User: The target is the YCII-related domain-containing protein from Lonsdalea britannica, possibly one domain of it, and the binder is a nanobody. Here are the two chains, with residues counted sequentially along each rather than by an antibody numbering scheme.
Target sequence: MGIYIVRMDHPDGTGWNTHVAEHVRYLQGLIKAGRLIASGLLKETPLRAGFLIFSAATLDEVKAMIHGDPFTRENLIVRLDIQLWDPLFGQLADLSSQNIPAELQ
Starting binder sequence: EVQLQESGGGLVQAGGSLRLSCAASGSNISTYNMGWYRQAPGKQREVVAVIASSGEAFYVDSVKGRFTISRDNAKNTVYLQMNSLKPEDTAVYYCNVMIDDKPARIEWGKGTLVTVSS

Predicted complex (target, then binder):
Amino acid sequence: MGIYIVRMDHPDGTGWNTHVAEHVRYLQGLIKAGRLIASGLLKETPLRAGFLIFSAATLDEVKAMIHGDPFTRENLIVRLDIQLWDPLFGQLADLSSQNIPAELQ
Amino acid sequence: EVQLQESGGGLVQAGGSLRLSCAASGSNISTYNMGWYRQAPGKQREVVAVIASSGEAFYVDSVKGRFTISRDNAKNTVYLQMNSLKPEDTAVYYCNVMIDDKPARIEWGKGTLVTVSS
């Protein structure tokens, strides 16, 4: 299992407002299933944007969970960045590999 | 420009099975995530299953253990095997593909009707 950080940007207009409630319900289902660790708004960005932290075995699994998102259904994701992340230090360190490379010691 | 055409829908009694097919043309689907959504009368389309380009599958809870999504990249086709069908599975089923370039975008098939009678 790995930790994936995700940034999604949404287009201007009314689409976000129309579908955000369904999107939040979808994310809450992923949280209950242990697939989504955190989700929130990015602030002070040129477009509305979200930041999500997934627990998944592969990049493709994260893409599949995003594929099921109502925002994907409605073509409301204009930028999607997904990155495998090793949270080695801090309050999320229990989620990490716990294998600190020598150059960071 | 992927074009998607579903087939295999029909009328079936509860407890029965159907296999849906989604034939893709215009582009090779081997690198894309493919999915099945459904829309029941008076409801919005909802995700049923998604299959990654790797072959890994994701299902909503209501269909786990009963439905199987699969892909045959050589035939440029995605399948949904639906077993132990229930009346609440009645819907128009849509195949789709996620184009995961920036921006992320989804292309839809035309749909195939599945009616499950009690």
What surface does the binder sit on, and how?

Reply: The site is mostly helical. Its helix residues include D60, E61, K63, A64, H67, G68, T72 and R73, and beside them lie a loop with N75 and I77 and a strand with V78, R79 and L80. It therefore offers acidic patches, basic residues and a few small or greasy spots. In the starting design, the binder's V50 and F58 cover the target's A64, its S53 hydrogen-bonds to D60, its D100 pairs with K63, and its I106 rests against H67, T72 and R73. The framework's Y37, Q44, R45 and W108 gather around R73. All structures and outcomes discussed here are computed by a model, not measured, so they are likely but unverified.

User: Take the starting design as the parent. What about a candidate with N33Y and S53T?

Reply: N33 only lightly touches the target's D60, K63, A64 and H67, while S53 hydrogen-bonds to D60. The candidate ranks far worse, so the parent stays. The model gives no dependable placement for either new side chain. Tyrosine's bulk at 33 may be hard to fit, but the two effects cannot be separated.

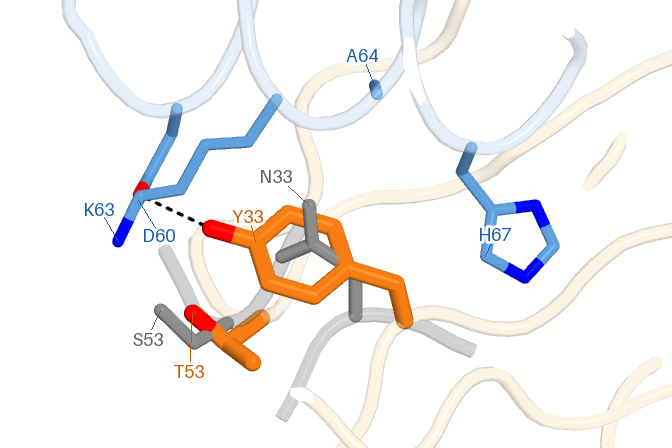
Binder replacements N33Y and S53T near the target's D60, K63, A64 and H67, with old side chains in gray, new ones in orange and target residues in blue. The close-ups each come from a single predicted structure, whose polar contacts are dashed; the text counts only contacts that most of the models share.

User: And N33G with N96Q?

Reply: N33 has the same light contacts, and N96 hydrogen-bonds to the target's H67. Together these replacements are expected to reduce affinity strongly, and the parent is kept. Again, the new contacts cannot be read with confidence. Glycine leaves position 33 with no side chain to offer, and glutamine is longer than asparagine; either could matter.

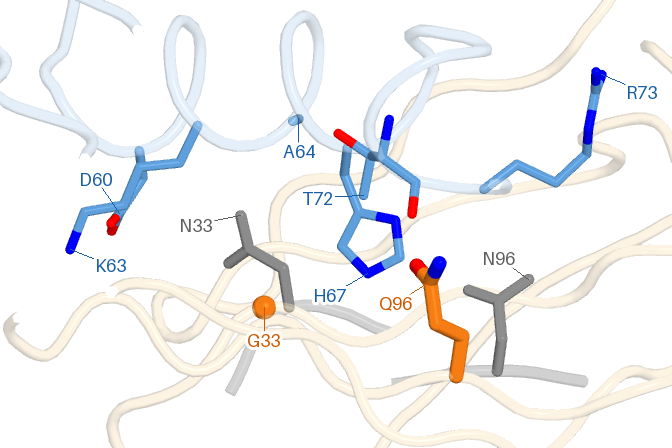
Binder replacements N33G and N96Q near the target's D60, K63, A64, H67, T72 and R73.

User: What if S54H is combined with K102M?

Reply: S54 grazes the target's D60, and K102 forms a salt bridge with D81. This pair is computed to be unfavorable, leaving the parent in place. The predicted interface is too uncertain to show what H54 and M102 do. Methionine cannot supply the positive charge that lysine holds opposite D81, which may contribute.

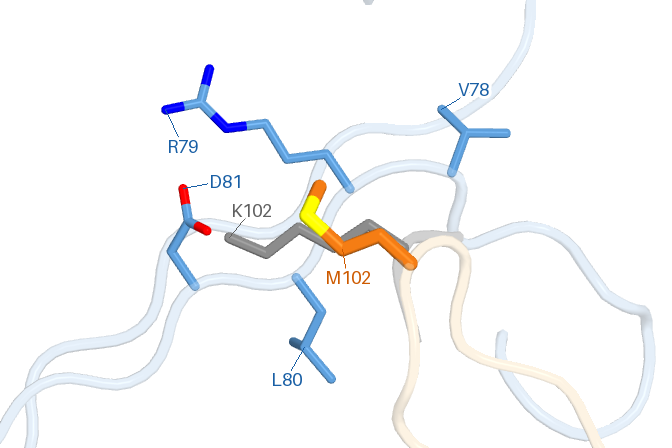
Binder replacement K102M near the target's V78, R79, L80 and D81.

User: Next, V50Q, S53R and S54N together?

Reply: V50 lies against the target's A64 and H67, S53 hydrogen-bonds to D60, and S54 brushes D60. The candidate ranks far worse, and the parent does not change. No trustworthy set of new contacts emerges. Polar glutamine is probably a poorer partner for A64 than valine, though the three replacements share the result.

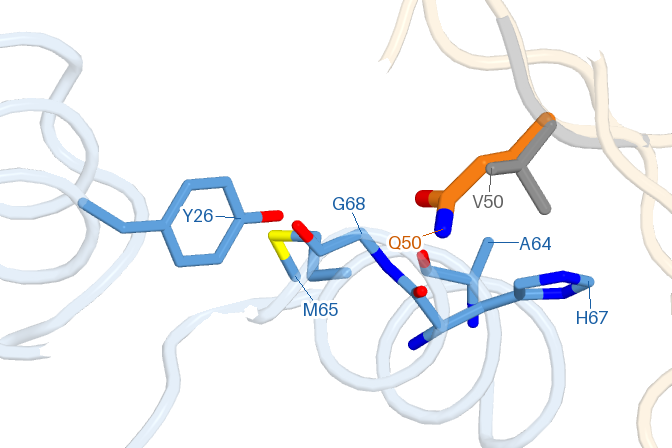
Binder replacement V50Q laid onto the parent's pose, near the target's Y26, A64, M65, H67 and G68.

User: How does F58R with K102R do?

Reply: F58 covers the target's R35 and A64, and K102 pairs with D81. Here affinity is expected to be reduced, so neither replacement is carried forward. The new contacts are unresolved. F58R brings a positive charge toward the target's R35, a likely source of repulsion, whereas K102R at least keeps its charge.

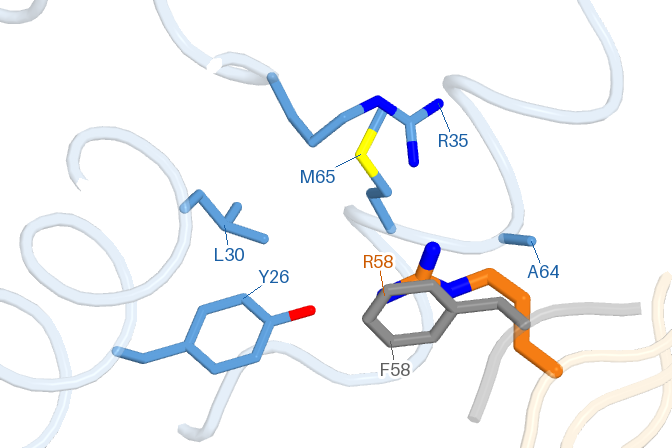
Binder replacement F58R near the target's Y26, L30, R35, A64 and M65.

User: And N33D, S54T and F58Y?

Reply: N33 and S54 make only light contacts, both reaching the target's D60, while F58 covers R35 and A64. The trio is computed to be strongly unfavorable; the parent remains. The model cannot place the new side chains reliably. D33 would put a negative charge near D60, which may repel it, but the other two replacements could also contribute.

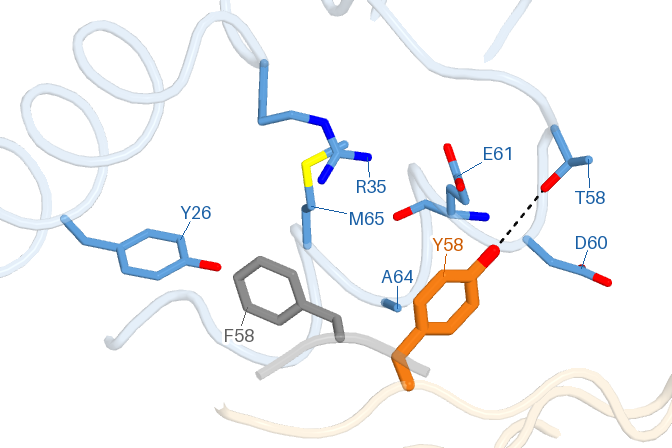
Binder replacement F58Y near the target's Y26, R35, T58, D60, E61, A64 and M65.

User: Consider M34E, G35N and V50N.

Reply: M34 and G35 just reach the target's H67, and V50 sits on A64 and H67. With all three replaced, the candidate ranks far worse, and the parent holds. Its contacts are too uncertain to interpret. Each replacement adds polarity or charge, and N50 probably gives up valine's nonpolar match to A64.

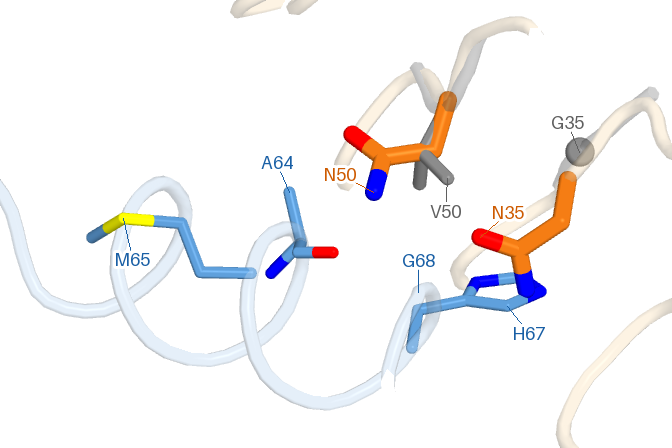
Binder replacements G35N and V50N laid onto the parent's pose, near the target's A64, M65, H67 and G68.

User: What does F58G do alone?

Reply: F58 covers the target's R35 and A64. Removing its side chain is expected to reduce affinity strongly, and the parent is retained. The new interface is not predicted with confidence, but this single replacement isolates the position: the surface that phenylalanine buries probably matters, and glycine cannot replace it.

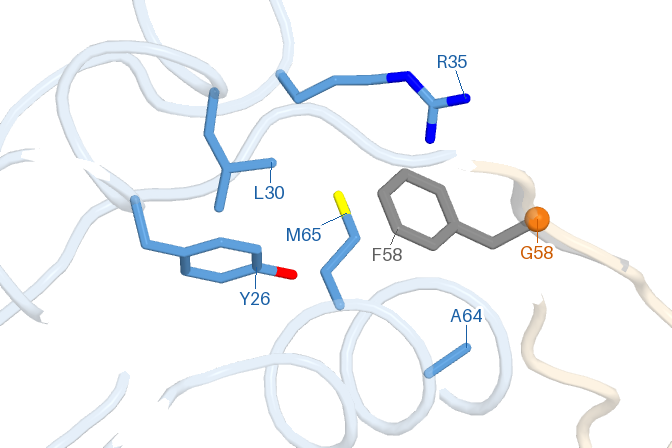
Binder replacement F58G laid onto the parent's pose, near the target's Y26, L30, R35, A64 and M65.

User: Now N33M, D100E and A104L?

Reply: N33 lightly touches the target's D60, K63, A64 and H67. D100 has a salt bridge with K63, and A104 contacts I77 while pairing with it backbone to backbone. This candidate ranks far better and becomes the new parent, carrying all three replacements. M33 now packs firmly against the four residues N33 only grazed, E100 keeps the salt bridge and adds packing on K63, and L104 reaches L80. S53 loses its hydrogen bond to D60, yet the added nonpolar surface probably outweighs that. The credit cannot be divided among the three.

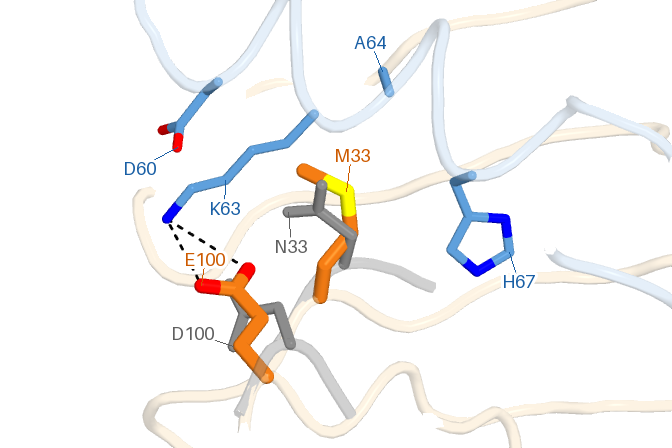
Binder replacements N33M and D100E near the target's D60, K63, A64 and H67.

User: From that parent, E100Q with L104I?

Reply: E100 packs on the target's K63 and forms a salt bridge with it; L104 packs on L80. The pair ranks worse, so E100 and L104 stay. Q100 still packs on K63 and replaces the salt bridge with a hydrogen bond, while I104 touches both I77 and L80. These contacts look largely preserved and do not clearly explain the drop.

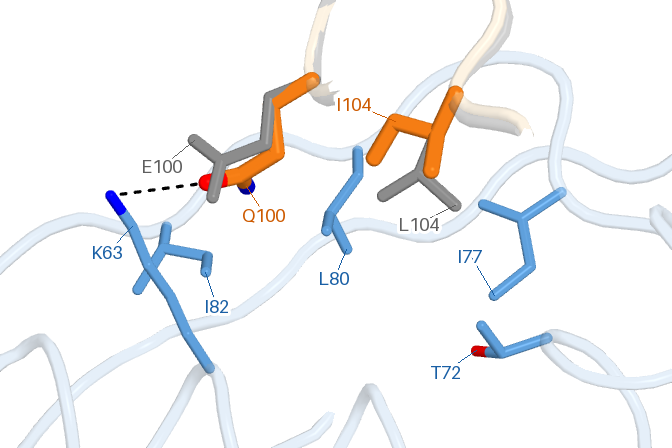
Binder replacements E100Q and L104I near the target's K63, T72, I77, L80 and I82.

User: What about E56S and P103G?

Reply: E56 sits close to the target's D60, negative beside negative, and P103 packs on V78. Replacing both is expected to enhance affinity, and the result becomes the parent. S56 only skims D60, G103 pairs with V78 backbone to backbone, and the binder's K102 gains a similar bond to L80. Relief of the like charges probably helps, but P103G may deserve as much credit.

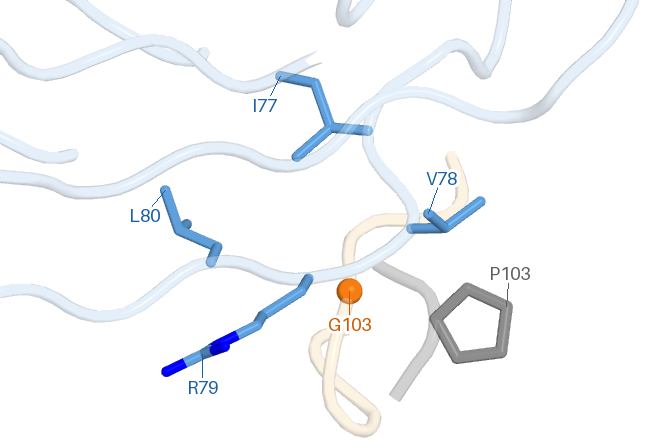
Binder replacement P103G near the target's I77, V78, R79 and L80.

User: And I106L on its own?

Reply: I106 packs on the target's T72 and R73, and its backbone hydrogen-bonds to N75. The leucine version ranks better and is carried forward as the parent. L106 packs on H67 and T72 instead; M98 picks up K63, and L104 picks up T72. Leucine is the same size as isoleucine but differently shaped, so a better fit is a reasonable inference.

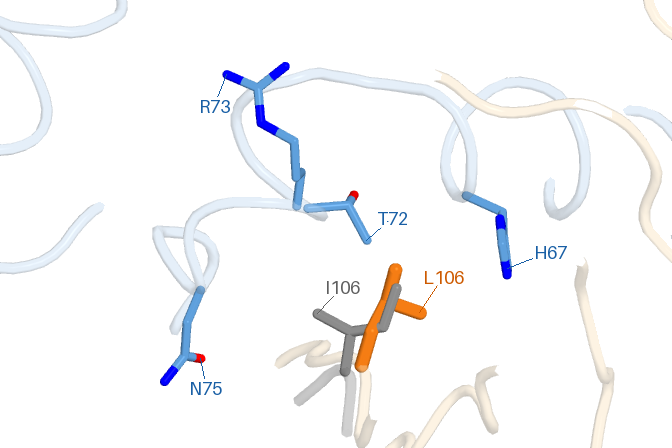
Binder replacement I106L near the target's H67, T72, R73 and N75.

User: Would L106R work there?

Reply: L106 packs on the target's H67 and T72. Arginine is computed to be strongly unfavorable, so leucine remains in the parent. The R106 side chain hydrogen-bonds to the backbone of H67 and T72 and still packs on T72, but contacts elsewhere disappear: M98 with K63, G103 with V78, and W108 with R73. A charged side chain probably suits this nonpolar contact poorly, even with new hydrogen bonds.

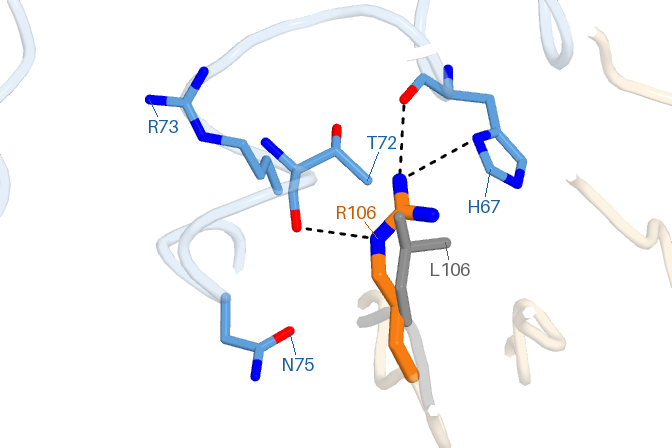
Binder replacement L106R near the target's H67, T72, R73 and N75.

User: Try V50K, N96H and R105H.

Reply: V50 packs on the target's A64 and H67, N96 hydrogen-bonds to H67, and R105 scarcely meets N75. This combination ranks far worse, and the parent is unchanged. The K50 side chain bonds to the backbone of A64, H96 keeps the bond to H67 and packs on it, and H105 packs on N75. However, M33 loses D60, Y37 loses its packing on H67, and Q44 loses R73. Putting a charge where valine sat may be costly, though no single replacement is isolated.

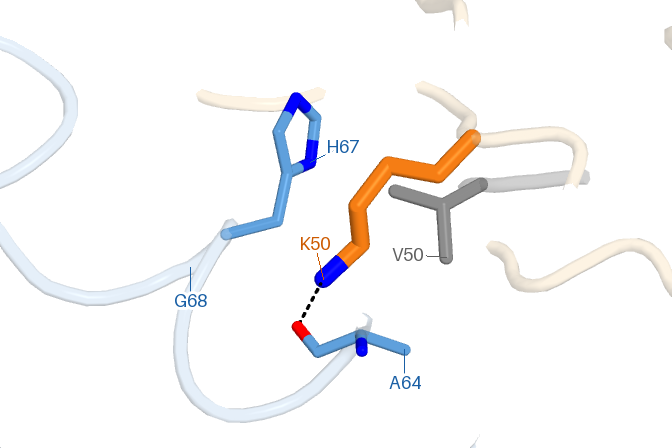
Binder replacement V50K near the target's A64, H67 and G68.

User: How about M33E alone?

Reply: M33 packs on the target's D60, K63, A64 and H67. Glutamate is expected to reduce affinity, so methionine stays. E33 hydrogen-bonds to H67 and to the backbone of A64, and packs on K63 and H67, but its contact with D60 is gone. Binder residues Y37, M98 and E100 also lose packing. A negative charge near D60 is a likely problem.

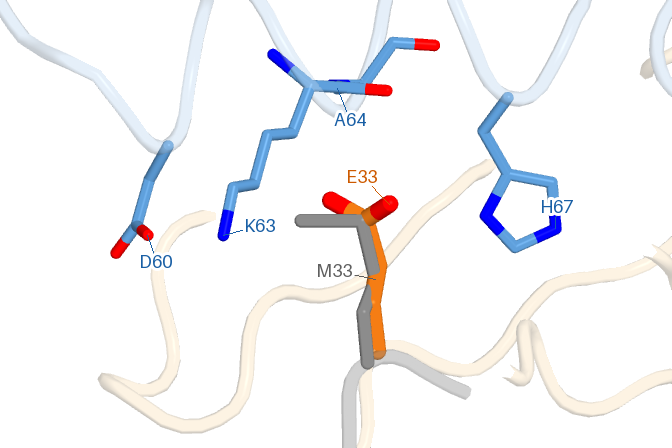
Binder replacement M33E near the target's D60, K63, A64 and H67.

User: F58W, E100A and L106A together?

Reply: F58 packs on the target's D60, E61 and A64; E100 packs on and pairs with K63; L106 packs on H67 and T72. The candidate ranks far worse and is set aside in favor of the parent. W58 covers A64 and M65 but leaves D60 and E61, A100 has no steady contact, and A106 keeps only a backbone bond to N75. M33 and Q44 also lose contacts with D60 and R73. Alanine's small size probably costs buried surface, but the blame is shared.

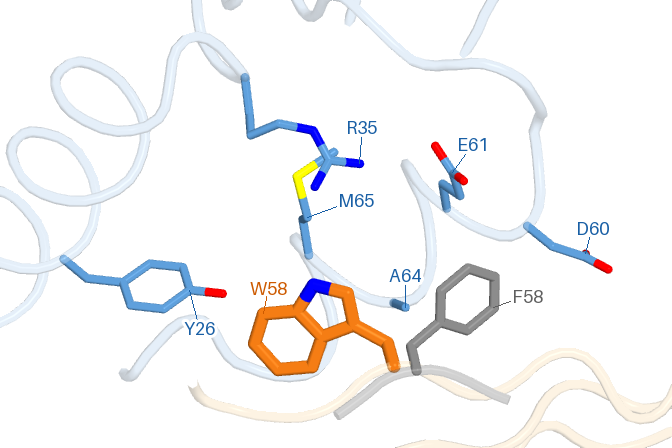
Binder replacement F58W near the target's Y26, R35, D60, E61, A64 and M65.

User: And G35S, M98S and L106Y?

Reply: G35 barely reaches the target's H67, M98 packs on K63 and H67, and L106 packs on H67 and T72. As a set, these are computed to be strongly unfavorable, and the parent stands. S35 changes little at the surface, and S98 swaps packing for a hydrogen bond to H67. Y106 actually contacts more, packing on H67, T72 and R73 and bonding to the backbone of H67, while Y37 loses its packing on H67. Serine's smaller, polar side chain at 98 may hurt, but the cause is not isolated.

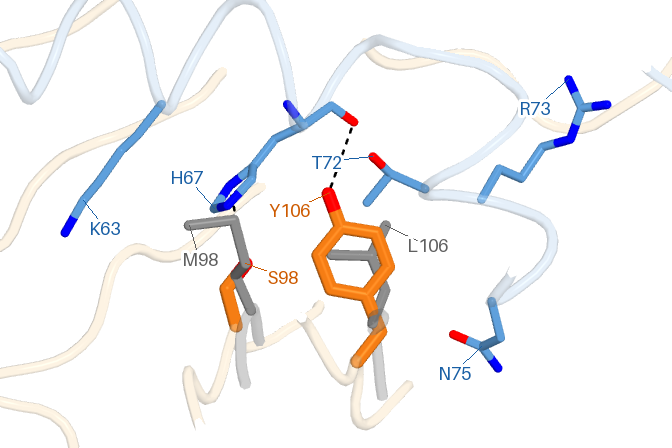
Binder replacements M98S and L106Y near the target's K63, H67, T72, R73 and N75.

User: What about E100Q by itself?

Reply: E100 packs on the target's K63 and forms a salt bridge with it. The replacement is expected to leave affinity about the same, so the parent keeps E100. Q100 only lightly touches K63 and L80. The salt bridge therefore seems to add little net benefit in this setting, perhaps because it is exposed to water.

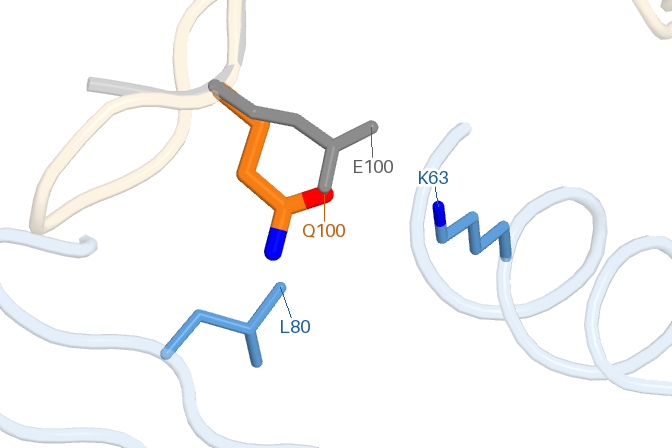
Binder replacement E100Q near the target's K63 and L80.

User: And A52Y, E100Y and L106Y?

Reply: A52 packs on the target's D60, E100 engages K63, and L106 packs on H67 and T72. Three tyrosines together are expected to reduce affinity strongly, and the parent is not replaced. Their contacts cannot be assigned reliably. That much added aromatic bulk may be difficult to fit, though which tyrosine matters most is unknown.

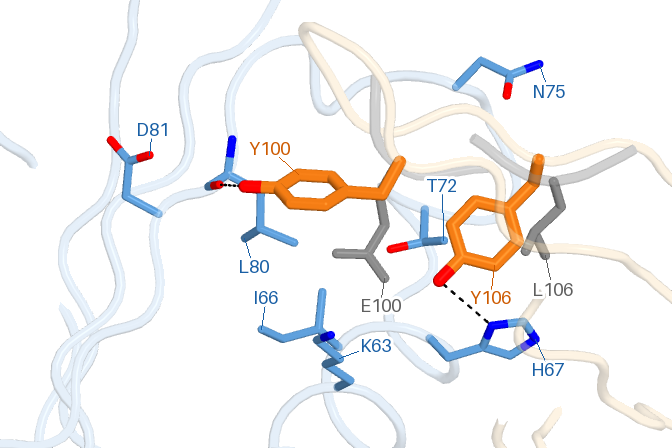
Binder replacements E100Y and L106Y near the target's K63, I66, H67, T72, N75, L80 and D81.

User: So which design ends up best, and what sequence does it have?

Reply: It is the parent carrying N33M, E56S, D100E, P103G, A104L and I106L. It ranks far better than the starting design, with a confidently predicted interface, though whether it truly binds is unknown.
Final binder sequence: EVQLQESGGGLVQAGGSLRLSCAASGSNISTYMMGWYRQAPGKQREVVAVIASSGSAFYVDSVKGRFTISRDNAKNTVYLQMNSLKPEDTAVYYCNVMIEDKGLRLEWGKGTLVTVSS

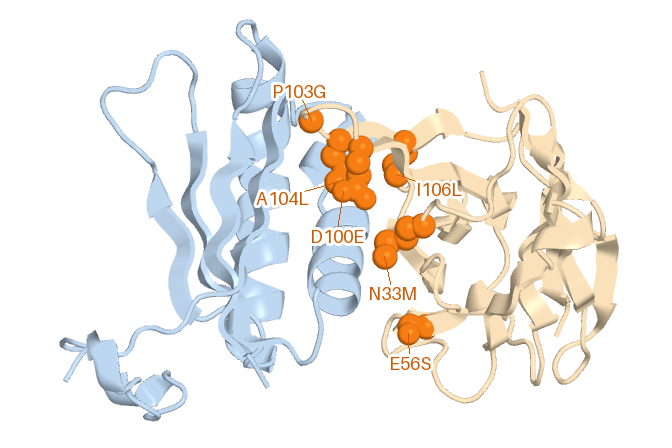
The whole final complex, with the target in pale blue, the binder in pale orange, and side chains that differ from the starting design as orange spheres.

User: What does this target want from a binder?

Reply: The predictions favor nonpolar side chains of the right size over the helix. At 33, methionine spans the target's D60, K63, A64 and H67; glutamate ranks worse there, and tyrosine, glycine and aspartate all appear in losing combinations. At 58, phenylalanine covers A64 beside D60 and E61. Losing its side chain is strongly unfavorable, and arginine, tyrosine and tryptophan fare no better in combinations. At 50, valine suits A64 and H67, while glutamine, asparagine and lysine occur only in candidates that rank far worse.

Toward the loop and strand, leucine at 106 is the clearest single gain, resting on H67 and T72, and arginine there is strongly unfavorable. Leucine at 104 reaches T72, I77 and L80. Isoleucine looks less suitable, but it was only tried alongside E100Q. Glycine at 103 allows backbone pairing with V78, although its benefit is tied to E56S.

Polar contacts need more caution. N96 bonds to H67, and both candidates that replace it rank far worse, always with other changes present. Glutamate at 100 pairs with K63, yet glutamine does about as well, so that charge looks optional. The framework's Q44, R45 and W108 contact R73 and were never varied, so their importance is untested.

What to avoid, then, is acid near D60 and E61, positive charge near R35, and polar or charged groups in place of the nonpolar side chains at 33, 50 and 106. A new hydrogen bond is not enough by itself: several candidates gain one and still rank worse, often while packing is lost elsewhere.